Interviewer: Which surface does this nanobody cover? Its target is an antibiotic biosynthesis monooxygenase from Pseudomonadota.

Target sequence: MTELTNIAFIRALPGKSLELGRELCALVTPTREEEGCIGYEVHQSGDDPDIWFLYENWRSAEDMEAHFDTPHFAAFSERAEMLVEGELTLHRFMRYSDVKVIEARGCAA

Starting nanobody: QVQLVESGGGLVQAGDSLTLSCAASGRTFSIAVMGWFRQHPGKEREFVASIRWLTGSTYYADSVKGRFTISRDDVKNMVYLQMNSLKPEDTAVYYCAAAGYFSIKFREESYKYWGQGTQVTVSS

In silico complex, binder last:
Amino acid sequence: MTELTNIAFIRALPGKSLELGRELCALVTPTREEEGCIGYEVHQSGDDPDIWFLYENWRSAEDMEAHFDTPHFAAFSERAEMLVEGELTLHRFMRYSDVKVIEARGCAA
Amino acid sequence: QVQLVESGGGLVQAGDSLTLSCAASGRTFSIAVMGWFRQHPGKEREFVASIRWLTGSTYYADSVKGRFTISRDDVKNMVYLQMNSLKPEDTAVYYCAAAGYFSIKFREESYKYWGQGTQVTVSS
């Protein structure tokens, strides 16, 4: 299974950005405690305070999908229905730096 | 935001095979699960099959397991339902459906986007 980097974008409904930020922050500690979570960071856009950005690193795509079945994500999802414009947008990436290659890379040694 | 269009329905004989297609367009990065449901005449809609968009993990109703196969083409944003060994009791309107990440469940209520349906009729 390949390590996964997820980029998630979420737009708050007008007037709901502060409340969304609190709910996203409440998700951080329990998410970081998941065995498959390598990293999980919440950011607010400096240009548009209604836009929120999550930077996530998972051991595998399966571990990231298991995250959506957790009680803490279910609780977040229930509250987010009235805070979020539409749905989250998820962009999947594989980390390319420090990937071991036959061509001896400095980071992979 | 997401539009779903089914195709491939029709009239076939028992024992035949048929492939349904579902084209997704719009904000497809919001799709976490795609599925097929069917509605028999005079009955409530029932779950047939689903596929998780990122991993390709599949789930099937017991009544179709071993006969039906769901698959995806994430380049074309297509989902397919290959139906083999069709029986008269498979006669139904088949609906393509999609769920977002906030509602990843196999229940009908979790699916927010629906196609118009395509008729499959299996004659004896």

Designer: It covers a helical stretch, an adjoining loop and a strand, where hydrophobic side chains lie among acidic ones. All structures and outcomes here are computer predictions, not measurements. Numbering is sequential along each chain, not by an antibody scheme.

The binder's CDR1 meets the target's strand around Leu90, CDR2 sits by Glu65, and CDR3 covers the patch around Phe68 and Leu88. Each candidate is compared with the incumbent, the best design so far.

Interviewer: What does serine 30 to valine do in CDR1?

Designer: It is expected to reduce affinity sharply. Ser30 only grazes the target's Glu87, Leu88 and Thr89, yet with valine no reliable pose emerges. A branched, nonpolar group may fit poorly there.

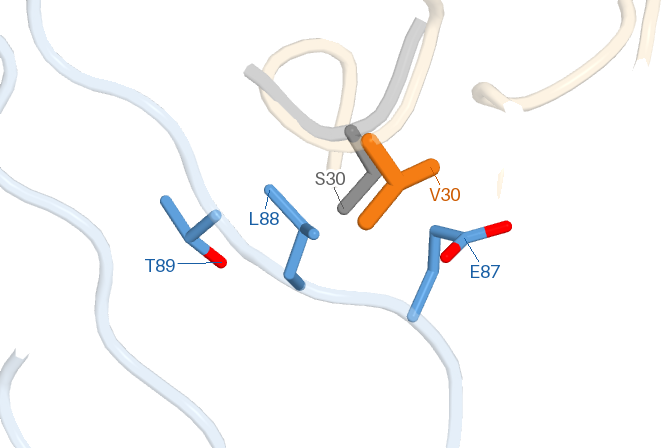
Serine 30 to valine, overlaid on the incumbent's pose near Glu87, Leu88 and Thr89, with the old side chain gray, the new orange and target residues blue. Throughout, dashed lines are the polar contacts of just the one model drawn; the description keeps to bonds found in a majority of the models.

Interviewer: And tyrosine 101 to phenylalanine with phenylalanine 102 to methionine, in CDR3?

Designer: Predicted affinity falls. Tyr101 rests on the target's Phe68, Leu88 and Leu90, while Phe102 fills a site including Phe73, Phe76 and Val84. The candidate's placement is uncertain, so losing either the hydroxyl or the neighboring ring could be responsible.

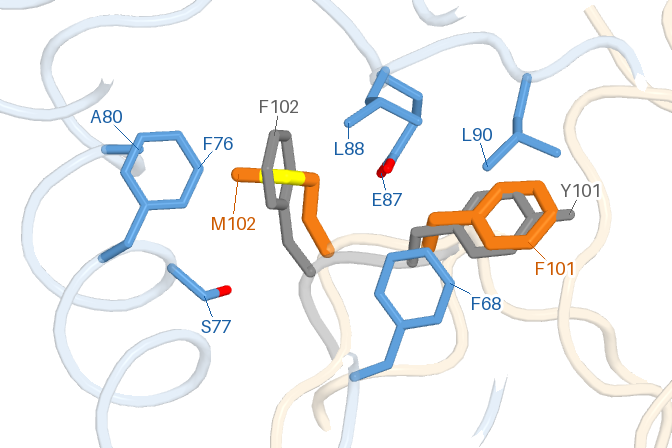
Tyrosine 101 to phenylalanine and phenylalanine 102 to methionine, near the target's Phe68, Phe76 and Leu88.

Interviewer: How about arginine 27 to tyrosine in CDR1, with threonine 55 to lysine in CDR2?

Designer: A large loss of affinity is expected. Arg27 hydrogen-bonds to the target's Thr89, and Thr55 to Glu65. Lysine might seem suited to an acidic helix, but this pair yields no dependable pose.

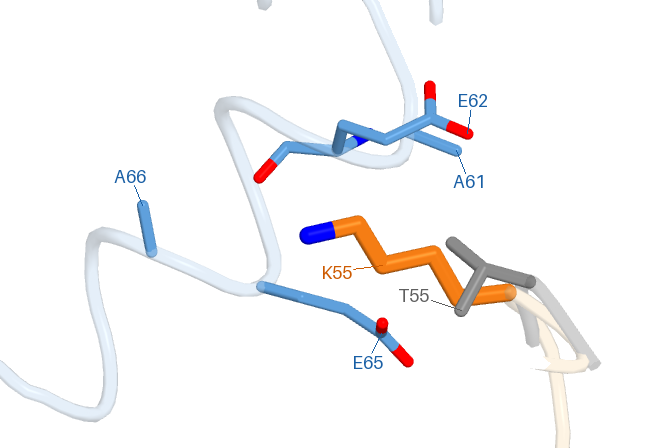
Threonine 55 to lysine, overlaid on the incumbent's pose beside the target's Ala61, Glu62 and Glu65.

Interviewer: What about threonine 55 to isoleucine, tyrosine 101 to lysine and serine 103 to threonine?

Designer: These are expected to reduce affinity greatly, and the pose is unresolved. Isoleucine lacks Thr55's hydrogen-bonding hydroxyl, and lysine brings charge to Tyr101's hydrophobic site; either could hurt. Ser103 has no stable contact to lose.

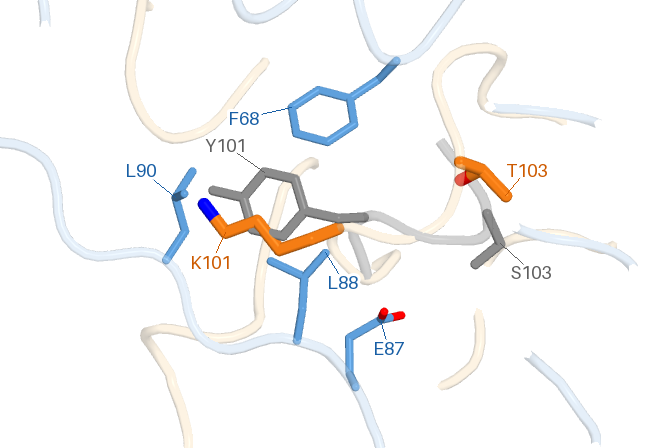
Tyrosine 101 to lysine and serine 103 to threonine, overlaid on the incumbent's pose near the target's Phe68, Leu88 and Leu90.

Interviewer: Suppose we take phenylalanine 29 to asparagine in CDR1 and glycine 100 to leucine in CDR3.

Designer: Predicted affinity drops steeply. Phe29 leans on the target's His91 and makes a backbone hydrogen bond with Leu90, while Gly100 brushes Glu87. Without a trustworthy pose for the candidate, I cannot separate removing the ring from adding bulk at the glycine.

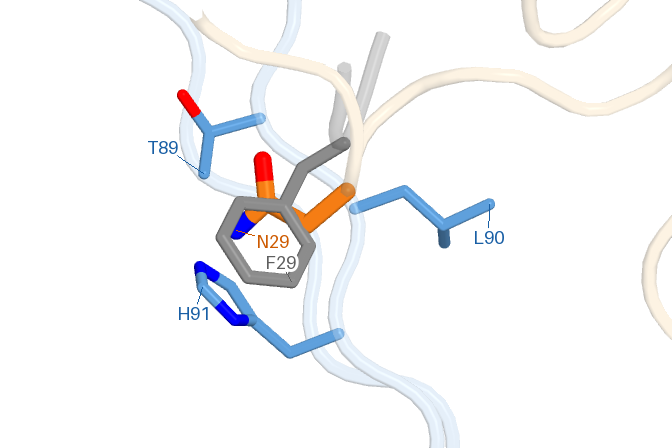
Phenylalanine 29 to asparagine beside the target's Thr89, Leu90 and His91.

Interviewer: And phenylalanine 29 to asparagine with alanine 99 to arginine, in CDR3?

Designer: This pair is expected to enhance affinity greatly, and becomes the incumbent. Asn29 keeps the backbone bond to the target's Leu90, lies against Thr89 and hydrogen-bonds to His91. The binder's Tyr113 also gains a hydrogen bond to Glu87. Arg99 has no lasting target contact but could shape the loop, so neither change earns sole credit. In hindsight, Leu100 probably hurt the previous candidate.

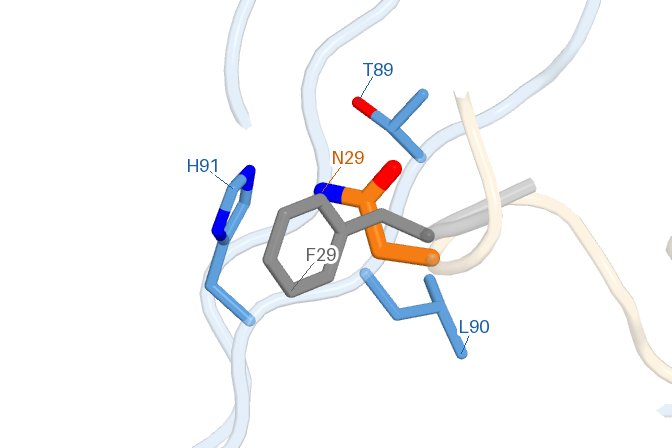
Phenylalanine 29 to asparagine with the target's Thr89, Leu90 and His91.

Interviewer: What follows from asparagine 29 to threonine with leucine 54 to tyrosine, in CDR2?

Designer: Affinity is expected to decline. Thr29 still touches the target's His91 but loses the hydrogen bond. Tyr54 reaches Leu90 and gains a backbone hydrogen bond with Glu65, while the binder's Arg52 loses its salt bridge to that glutamate. The polar losses may outweigh the gains.

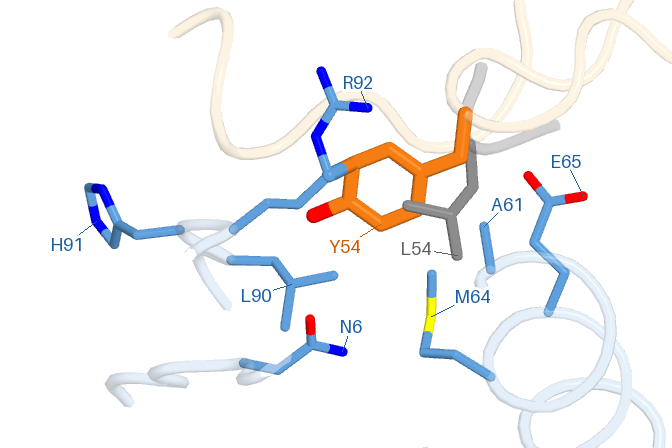
Leucine 54 to tyrosine near the target's Met64, Glu65, Leu90 and Arg92.

Interviewer: Consider serine 57 to aspartate in CDR2, with serine 103 to threonine and tyrosine 113 to histidine in CDR3.

Designer: Weaker binding is predicted. His113 keeps the hydrogen bond to the target's Glu87, and Thr103 still grazes Ser77. But Asp57 loses serine's light touch on Glu65, and the binder's Thr55 loses its hydrogen bond there. Repulsion between the acids is a plausible cause.

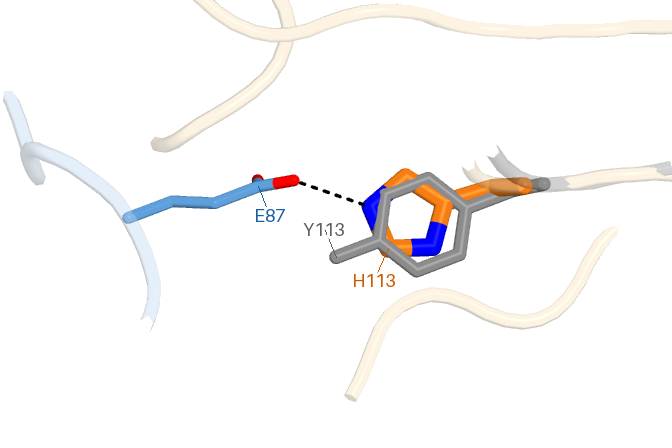
Tyrosine 113 to histidine beside the target's Glu87.

Interviewer: What does phenylalanine 102 to leucine do alone?

Designer: Expected affinity is essentially unchanged, so the incumbent stays. Leucine keeps the ring's contacts except with the target's Glu87, suggesting that hydrophobic bulk matters more here than aromaticity.

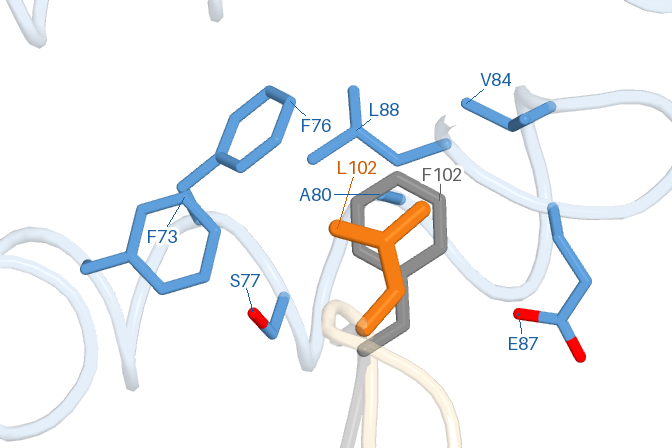
Phenylalanine 102 to leucine among the target's Phe73, Phe76, Val84 and Leu88.

Interviewer: And leucine 54 to isoleucine, serine 103 to arginine and isoleucine 104 to arginine?

Designer: Predicted affinity holds about level, and none is adopted. Ile54 adds contact with the target's Ala61 and a backbone hydrogen bond with Glu65. Arg103 forms a salt bridge with Asp69, and Arg104 trades contact with Glu78 for a bridge to Glu81. The binder's Tyr113 loses its bond to Glu87, perhaps offsetting these gains.

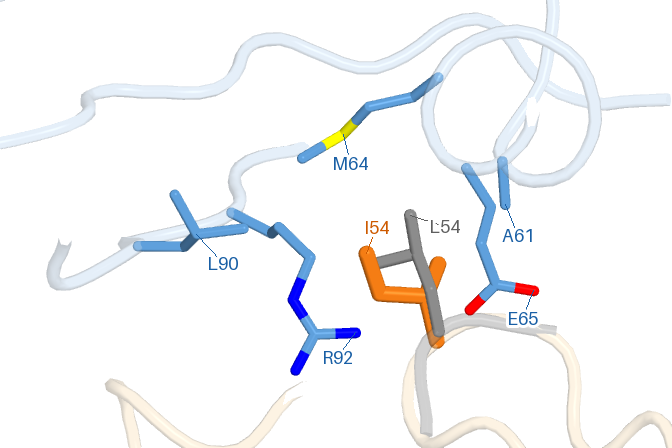
Leucine 54 to isoleucine near the target's Ala61, Met64, Glu65 and Arg92.

Interviewer: What if leucine 54 to isoleucine and serine 103 to arginine come with lysine 105 to glycine, in CDR3?

Designer: That combination is expected to enhance affinity, and all three carry forward. Ile54 keeps leucine's contacts, adds the target's Ala61 and Phe68, and makes the backbone bond with Glu65. Neither Arg103 nor Gly105 touches the target consistently. Better packing may help, as may a more flexible loop.

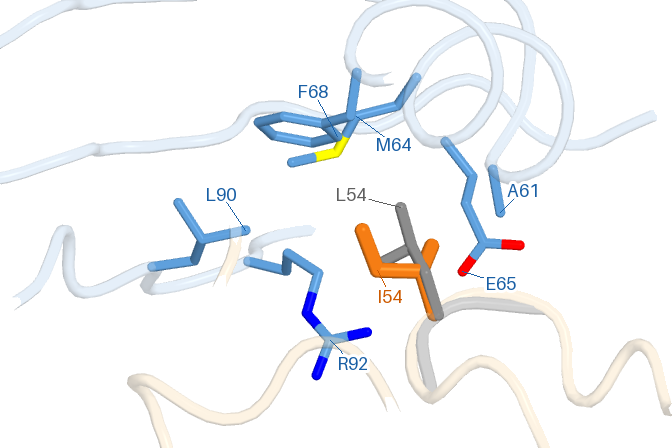
Leucine 54 to isoleucine with the target's Ala61, Met64, Glu65 and Phe68.

Interviewer: How does isoleucine 54 to leucine fare with isoleucine 104 to leucine?

Designer: It is expected to reduce affinity. Leu54 gives up the target's Ala61 and Phe68 and the backbone bond with Glu65. Leu104 only skims Phe68, Asp69 and Ser77, where isoleucine has no stable contact. This hints that isoleucine's branching suits position 54.

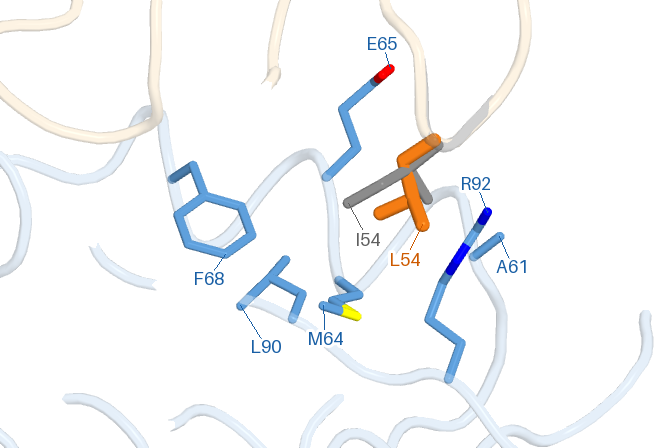
Isoleucine 54 to leucine near the target's Ala61, Glu65 and Phe68.

Interviewer: And isoleucine 104 to arginine by itself?

Designer: Predicted affinity rises, giving a new incumbent. Arg104 reaches where isoleucine does not, hydrogen-bonding to the backbone of the target's Phe68 and resting on Ala74, although the binder's Phe102 loses contact with Ile10. Arginine's earlier appearance brought no net gain, so the surrounding loop probably matters.

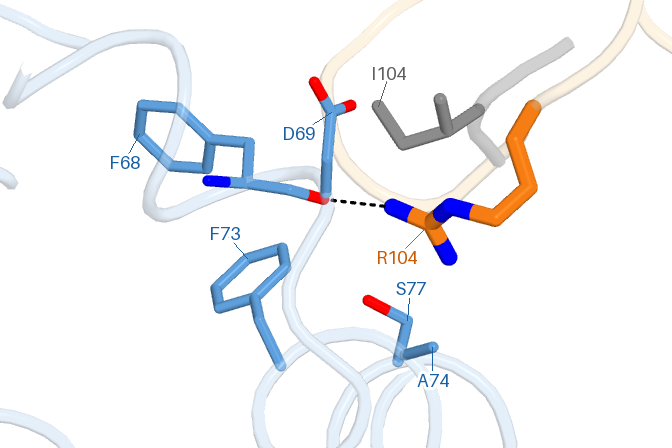
Isoleucine 104 to arginine beside the target's Phe68, Asp69 and Ala74.

Interviewer: What about serine 30 to arginine with phenylalanine 102 to leucine?

Designer: Expected affinity falls a long way. Ser30 now sits against the target's Glu87, which arginine merely brushes. Leu102 loses Phe73 and Glu87, and the binder's Arg52 loses its bridge to Glu65. Leucine alone was neutral in an earlier design, so Arg30 is the likelier cause.

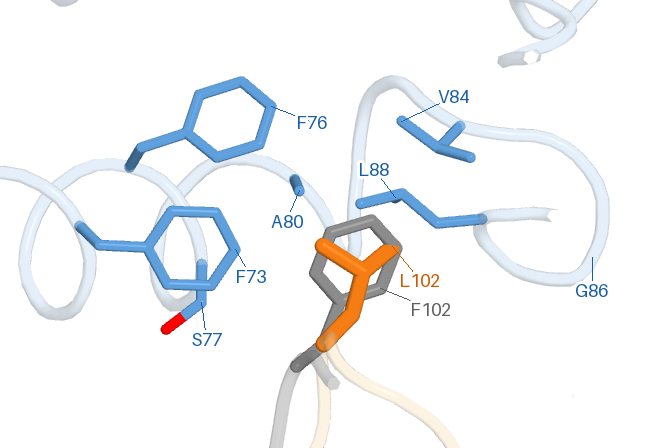
Phenylalanine 102 to leucine near the target's Phe73, Phe76, Val84 and Leu88.

Interviewer: Take isoleucine 54 to glycine, tyrosine 101 to lysine and phenylalanine 102 to histidine.

Designer: Far weaker binding is predicted, with no credible pose. Glycine removes the side chain that lies on the target's Met64 and Phe68, while lysine and histidine put polar groups in hydrophobic sites. Any of them could be costly.

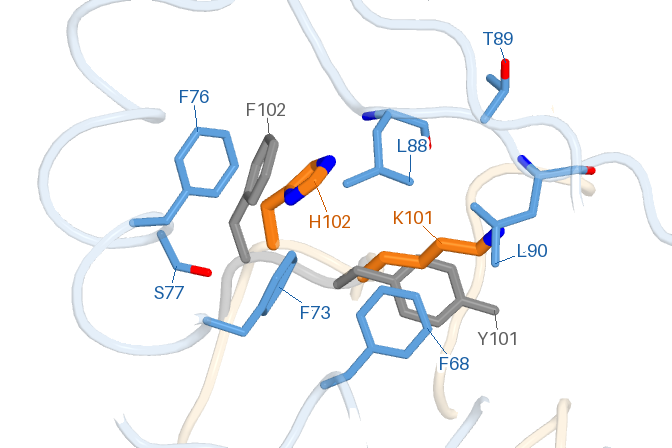
Tyrosine 101 to lysine and phenylalanine 102 to histidine, overlaid on the incumbent's pose near the target's Phe68, Phe76 and Leu88.

Interviewer: And isoleucine 54 to leucine, threonine 55 to valine and arginine 104 to proline?

Designer: Together they are expected to reduce affinity severely. Leu54 again loses the target's Ala61 and Phe68, along with its backbone hydrogen bonds. Val55 packs like threonine but has no hydroxyl for Glu65, and Pro104 loses arginine's hold on Phe68 and Ala74. The losses probably add up.

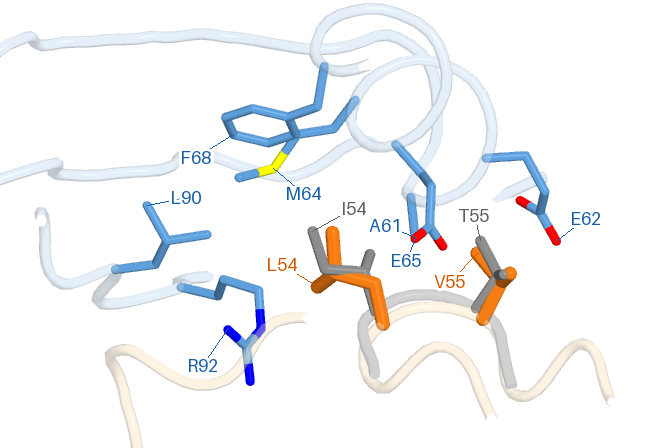
Isoleucine 54 to leucine and threonine 55 to valine near the target's Ala61, Glu65 and Phe68.

Interviewer: What does tyrosine 113 to arginine do?

Designer: It lowers expected affinity. Tyr113 both lies against the target's Glu87 and hydrogen-bonds to it. Arginine, despite its complementary charge, makes no lasting contact, and the binder's Ile54 loses Phe68. The ring may position a donor better than a flexible chain does.

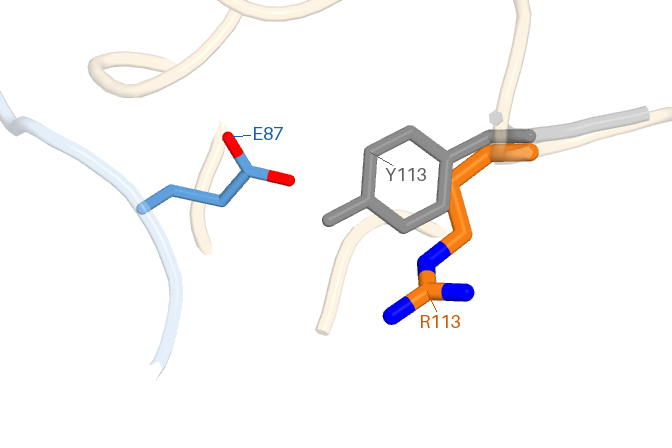
Tyrosine 113 to arginine beside the target's Glu87.

Interviewer: Which design comes out best overall?

Designer: The incumbent carrying Asn29, Ile54, Arg99, Arg103, Arg104 and Gly105. Its modelled interface is confident, and its predicted affinity is far above the starting design's.

Final sequence: QVQLVESGGGLVQAGDSLTLSCAASGRTNSIAVMGWFRQHPGKEREFVASIRWITGSTYYADSVKGRFTISRDDVKNMVYLQMNSLKPEDTAVYYCAARGYFRRGFREESYKYWGQGTQVTVSS

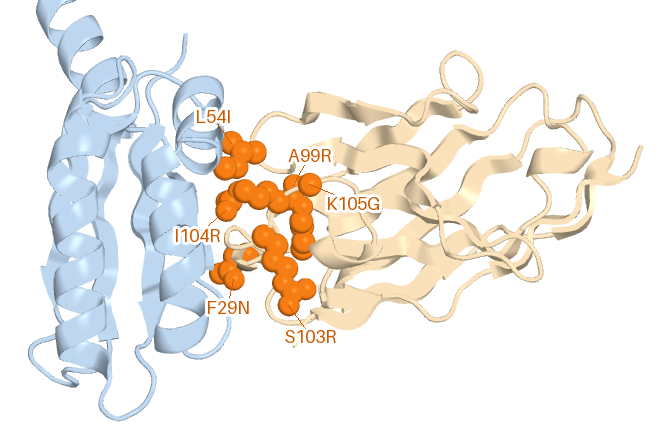
The final complex, with the target pale blue, the binder pale orange and side chains that differ from the start as orange spheres.

Interviewer: So what does this target want from a binder?

Designer: The predictions favor a hydrophobic center with well-placed polar groups around it. The binder's Tyr101 covers the target's Phe68, Leu88 and Leu90, and position 102 suits phenylalanine, or in one background leucine. Ile54 fits against Ala61, Met64 and Phe68.

Around that center, they favor Asn29 bonding to the target's Leu90 and His91, a small serine at 30, Arg52 and Thr55 engaging Glu65, Arg104 reaching Phe68's backbone, and Tyr113 on Glu87. In the final model, the binder's Arg103 and Lys112 also form salt bridges with Glu81 and Glu87, respectively. Arg99 and Gly105 belong to improved candidates, though their separate contributions are unknown.

The predictions argue against valine at 30 and arginine at 113. Less firmly, since these changes come in groups, they disfavor arginine at 30, bulk at 100, charged or polar replacements at 101 and 102, an acid at 57 and losing Thr55's hydroxyl. Positive charge near this acidic surface seems to help only where it can reach a partner without disturbing the packing.